Side-chain replacements in a minibinder against a RapZ C-terminal domain

A tyrosine projected from a helix at the heart of the chosen site on the target, a bacterial RapZ C-terminal domain-containing protein. Other aromatic residues and an exposed strand edge lay nearby. All structures and outcomes below were computed, and none was measured.

Target sequence: MNVKILSFGFKNGIPPEADLVLDVRFMPNPYYEPQLRPLDGRDPAVSAFVLDRPEARAFLDQTLGYLGFLVPWHESGGRLQLTVALGCTGGRHRSVAVAEALHRRLLGEGWKAHLSHRDLS

Starting 70-residue binder: DDDDEDAPPISLRKFFALHKKLFEKAASKGVDLPLKGVLHFKGKKFFAQLYSRRGGKEELIAEAVLEADQ

The binder laid its first helix against target F26, F59, Y66, F69 and W73, paired its first strand with the target's D19–D23 stretch, and trailed an acidic N-terminal tail over neighbouring loops. Each step altered the working design, the best binder up to that point.

The first step was L12K/G37S/R53Y. Binder L12 had touched target F26 and F59, G37 had made backbone hydrogen bonds with target D19 and V21, and R53 had formed a salt bridge with D19. Predicted affinity declined from the starting design, which was retained. S37 kept the pairing and reached target L20, but Y53 lost the bridge and K12 brought charge against aromatic rings. Either of the latter changes could have been costly.

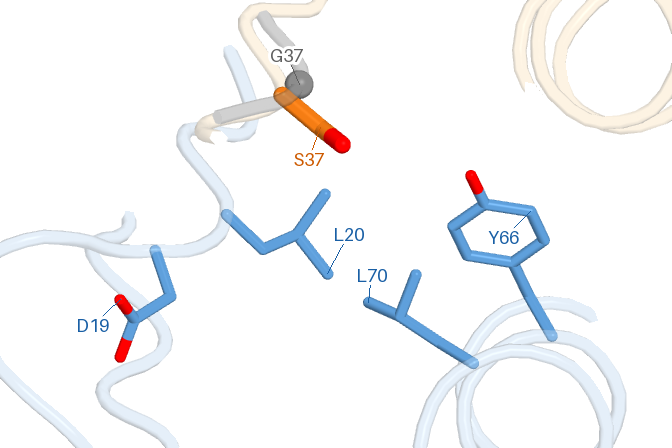
G37S near target D19, L20, Y66 and L70, with the old residue gray, the new one orange and target residues blue. Each close-up shows one of several predicted models, with close polar atoms joined by dashes; the text follows the consensus of the predictions, so the two can differ.

Next came D4N/A27M/H40R. Binder D4 had lacked a steady partner, while A27 had touched target W73 and H40 target F10. Predicted binding moved upward, and this became the working design. N4 met target Y31 and hydrogen-bonded through the backbone to Y32. M27 stayed on W73, and R40 on F10 despite the like charge of target R25. Better tail anchoring or fuller coverage of W73 may have helped, but no replacement was isolated.

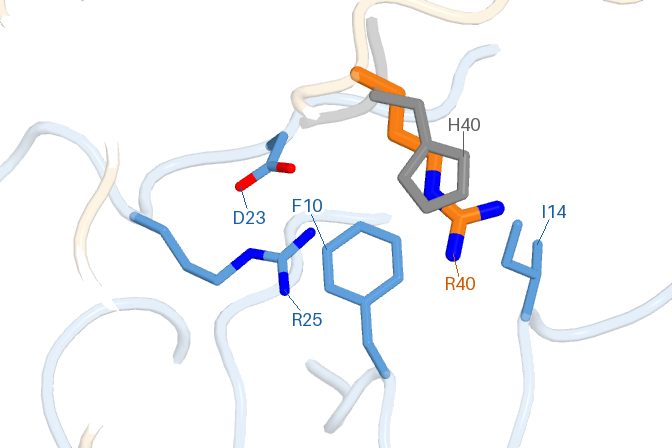
H40R with target F10, I14, D23 and R25.

F16L/F23Y/R40I altered two central helix residues and the strand residue beside target F10. Binder F16 had spanned target L22, F59, Q62, T63 and Y66, and F23 had spanned F69, L70, W73 and H74. Judged against the working design, the set diminished predicted binding. L16 retained only Q62 and Y66, Y23 only F69 and L70, and I40 remained on F10. Reduced hydrophobic burial along the helix was a likely cause.

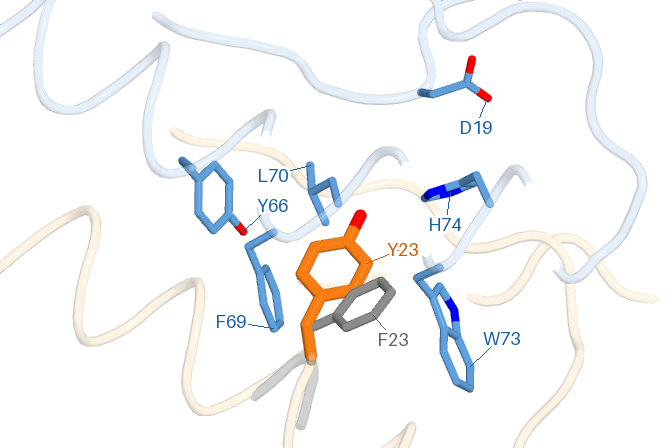
F23Y with target Y66, F69, L70, W73 and H74.

In M27S/L35M/R53F, the outgoing M27 had rested on target W73, L35 had grazed D19 and H74, and R53 had bridged to D19. The modelled binder held the target about as firmly, and the working design stood. S27 still reached W73, M35 remained marginal and F53 found no steady partner. Neither the long methionine at 27 nor the salt bridge appeared essential, although opposing effects could have cancelled.

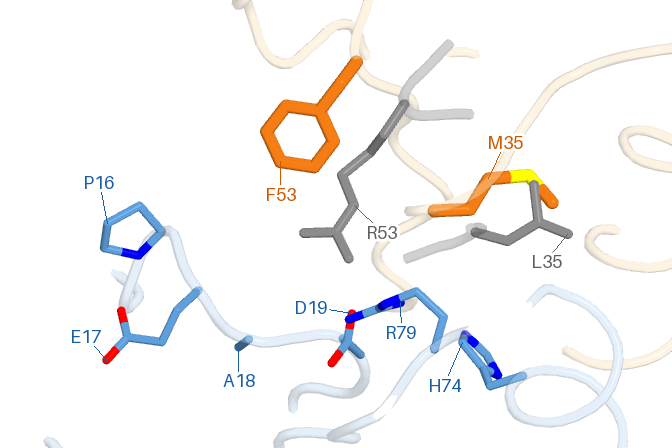
R53F and L35M near target P16, A18, D19, H74 and R79.

P34Q replaced a proline in the loop before the binder's first strand, where it had touched target R79. It produced far weaker predicted binding and was discarded. The variant could not be placed reliably, so its contacts were unknown. Proline restricts backbone rotation and may have held the loop in shape for strand pairing.

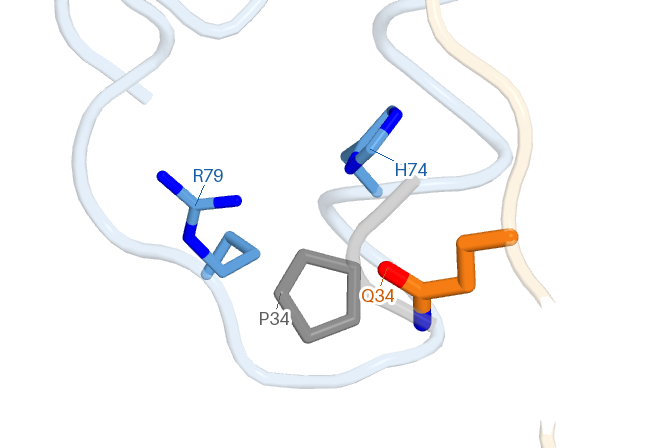
P34Q, laid onto the earlier design's pose, beside target H74 and R79.

Before D6Y/L33Y/V38L, binder D6 had hydrogen-bonded to target N29 and bridged to R94, L33 had touched H74, and V38 had lain against V21. Predicted affinity fell steeply. Y6 met target P28 instead, Y33 had no steady contact, and L38 stayed on V21. Lost polar anchoring of the tail may have contributed, as may the altered loop and strand side chains.

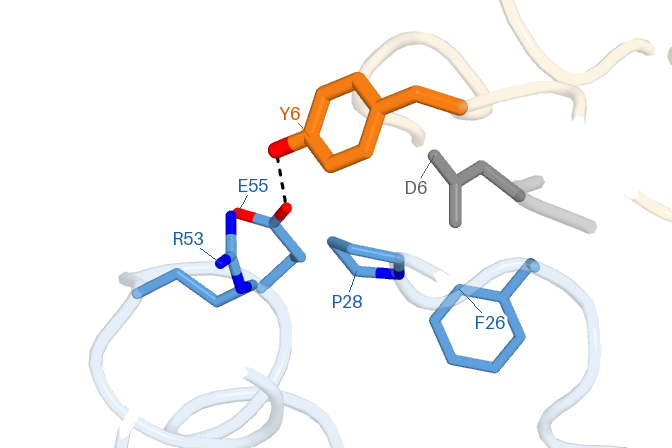
D6Y with target F26, P28, R53 and E55, the old binder laid onto the new pose.

V38K changed only the strand residue lying against target V21. The direction of predicted binding was sharply downward. K38 still touched V21, so the contacts alone explained little. Valine favours strand geometry and suits a nonpolar neighbour, whereas a flexible, charged lysine probably served both needs poorly.

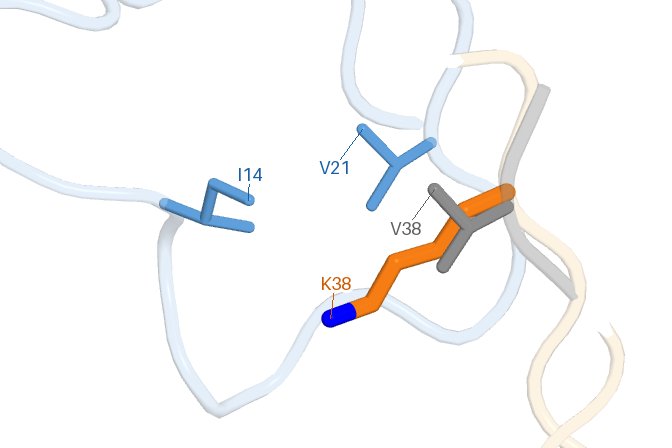
V38K with target I14 and V21.

E5V/F23W/R53E followed. Binder E5 had bridged to target R25 and contacted T89 and R94, F23 had occupied the patch around W73, and R53 had paired with D19. Relative to the working design, predicted binding was greatly diminished. W23 kept the phenylalanine's partners, but V5 disengaged, other tail contacts vanished and E53 only brushed target P16. A loosened tail, a bulkier ring and an acid near target D19 were all possible causes.

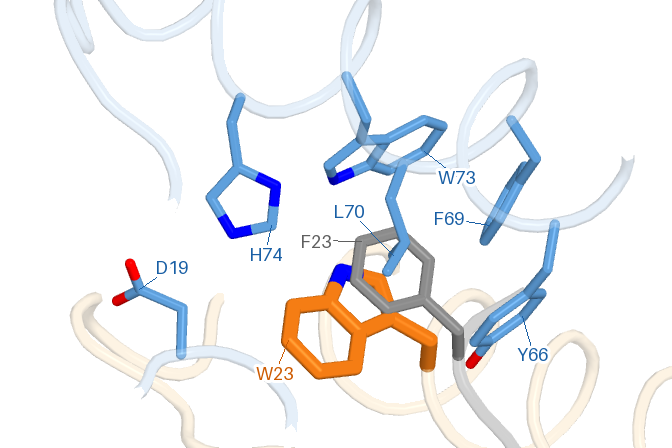
F23W with target Y66, F69, L70, W73 and H74.

D1F/F23K/E58L removed binder D1, which had bridged to target R92, the ring of F23 on the W73 patch, and E58, which had skirted target P16. The binder was expected to hold the target much less firmly. F1 and L58 had no steady partners, while K23 hydrogen-bonded to target H74 but lost F69. That bond probably did not repay placing a charge among hydrophobic side chains, and the tail also lost anchors.

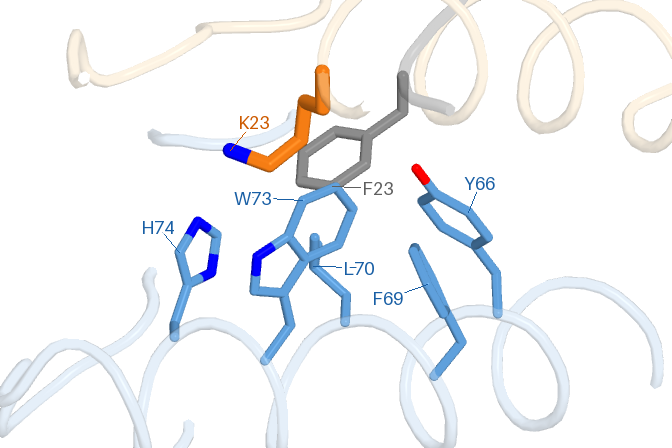
F23K with target Y66, F69, L70, W73 and H74.

H19Q replaced a helix histidine that had both leaned on and hydrogen-bonded to target Y66. The result was tighter predicted binding, and Q19 entered the working design. It remained against Y66 without that hydrogen bond, so the contacts did not account for the gain. A flexible glutamine may simply have fitted beside the ring more easily.

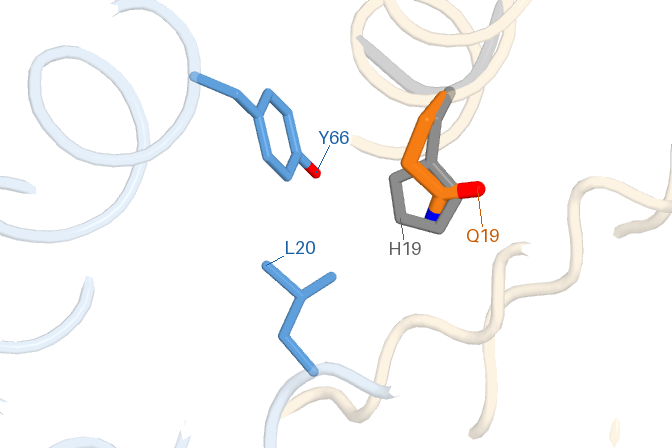
H19Q with target L20 and Y66.

F23Y was then tried alone, adding a hydroxyl to the ring that had touched target F69, L70, W73 and H74. Predicted affinity declined, and phenylalanine was kept. Y23 preserved the other partners but lost H74. The hydroxyl was presumably awkward to accommodate in this largely nonpolar patch.

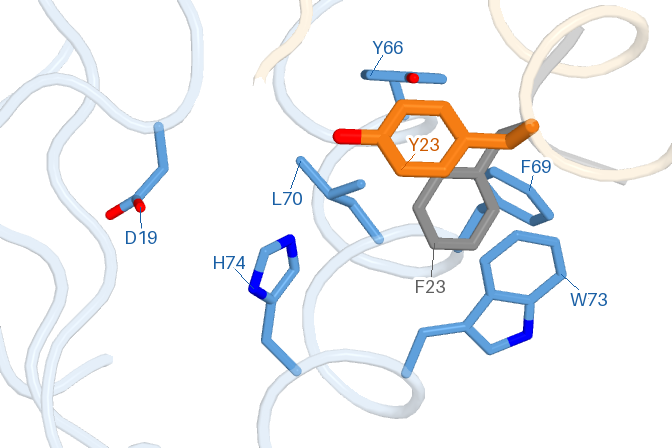
F23Y as a single replacement, with target Y66, F69, L70, W73 and H74.

Before L12I/F15W/G37H, binder L12 had touched target F26, A58 and F59, F15 had lacked a steady contact, and G37 had offered only backbone pairing. Predicted binding went up, and all three replacements were carried forward. I12 kept the same partners, and W15 reached F26 and F59. H37 preserved the pairing, met target L20, Y66 and L70, and hydrogen-bonded to Y66. The larger rings probably filled unused space, though their shares could not be separated.

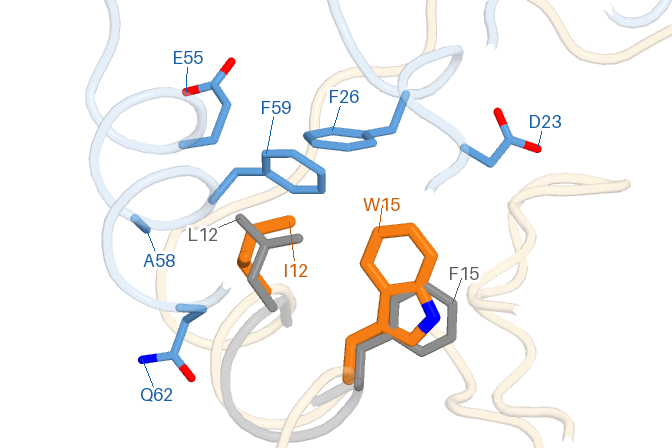
L12I and F15W with target F26, A58, F59 and Q62.

N4M/I12V/R13K replaced binder residues that had touched target P28, the F26/A58/F59 cluster and Q62, respectively. It conferred no appreciable change in predicted binding and was not adopted. M4 disengaged, V12 kept the cluster and added Q62, and K13 stayed on Q62. The conservative helix replacements apparently preserved the fit.

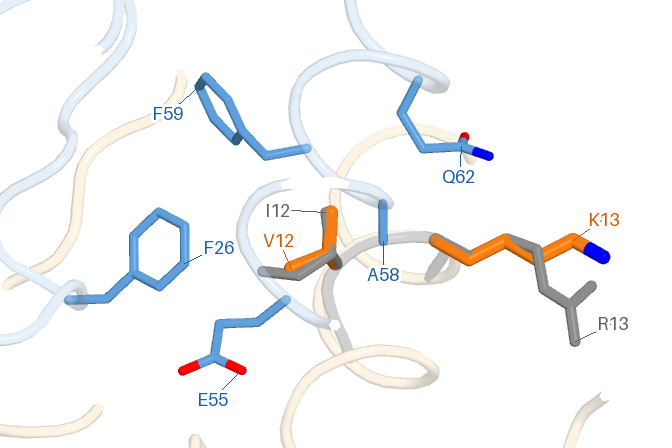
I12V and R13K with target F26, A58, F59 and Q62.

In D3W/V38I/L39W, the original D3 had bonded to target N29 and R94, V38 had touched V21, and L39 had lain against L22 while pairing with V21 and D23. The modelled binder held the target far less firmly. W3 exchanged its polar bonds for contact with target T89, whereas I38 and W39 kept their partners. The lost salt bridge or crowding along the strand may have been responsible.

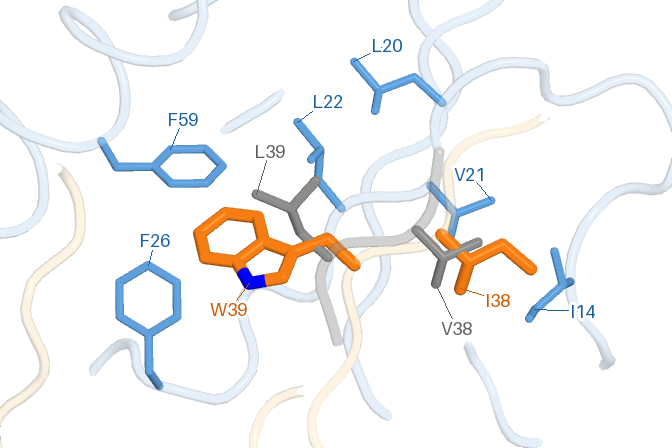
L39W and V38I with target L20, V21, L22, F26 and F59.

D6E/Q19R/L39M changed an acid lying near target E55, the glutamine on Y66 and the leucine on L22. It produced much weaker predicted binding. The pose shifted, E6 met target Y32, and the binder's helix lost target P54, A58 and Q62. R19 stayed on Y66 without glutamine's backbone hydrogen bond, and M39 retained its pairing. The longer side chains may have unseated the helix.

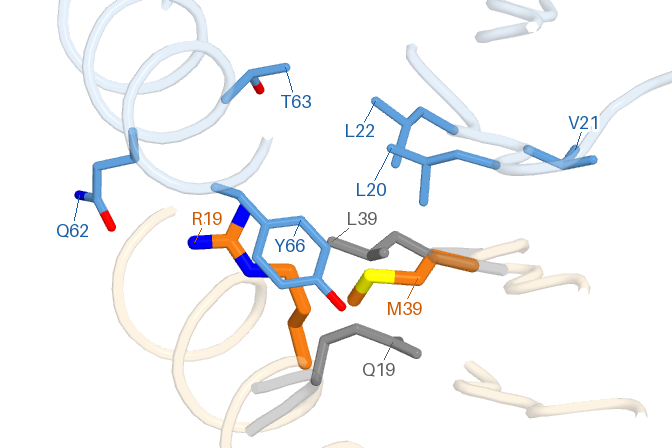
L39M and Q19R with target L20, V21, L22, Q62 and Y66.

F41L shrank a strand residue that had touched target D23, R25 and F26 and made a backbone hydrogen bond to D23. Predicted affinity did not depart from that of the working design, which was retained. L41 kept those partners and added a backbone bond to R25, suggesting that an aromatic ring was unnecessary here.

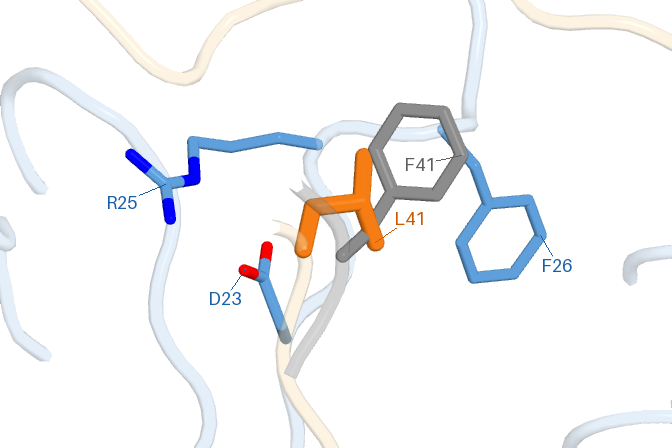
F41L with target D23, R25 and F26.

K45R exchanged basic residues on the binder's second strand, where the lysine had had no steady target contact. Predicted binding moved in neither direction, and K45 was kept. R45 also stayed clear of the target, which probably explained the indifference.

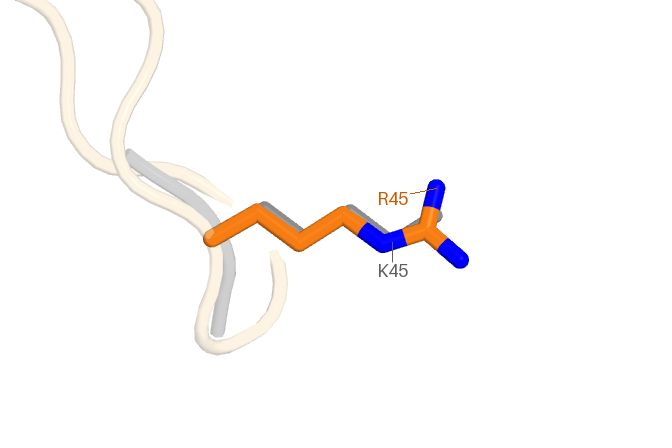
K45R, with no target residue close enough to be drawn.

The best design combined D4N/A27M/H40R, H19Q and L12I/F15W/G37H. It was predicted to bind far better than the start, with a confidently modelled interface.

Final binder: DDDNEDAPPISIRKWFALQKKLFEKAMSKGVDLPLKHVLRFKGKKFFAQLYSRRGGKEELIAEAVLEADQ

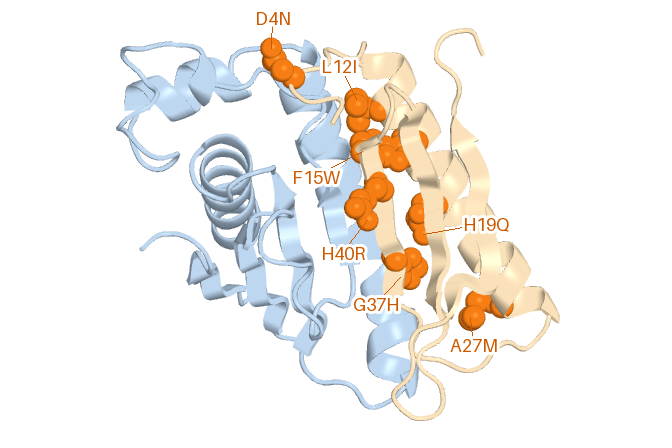
The final complex, with the target pale blue, the binder pale orange and side chains differing from the start as orange spheres.

Overall, the predictions favoured a hydrophobic helix face beside a paired strand. On the binder's helix, the preferred pattern was an aliphatic residue at 12 and tryptophan at 15 against target F26 and F59, phenylalanine at 16 reaching target L22 and Y66, glutamine at 19 on Y66, and phenylalanine at 23 against target F69 and W73. Proline at 34 led into a strand with histidine at 37, valine at 38 and leucine at 39, while 41 accepted phenylalanine or leucine. The support for positions 12, 15, 16, 37 and 39 came only from combined replacements, as did that for keeping tail acids near the target's arginines. The clearest changes to avoid were glutamine in place of P34, lysine at 38 and a hydroxyl on the ring at 23.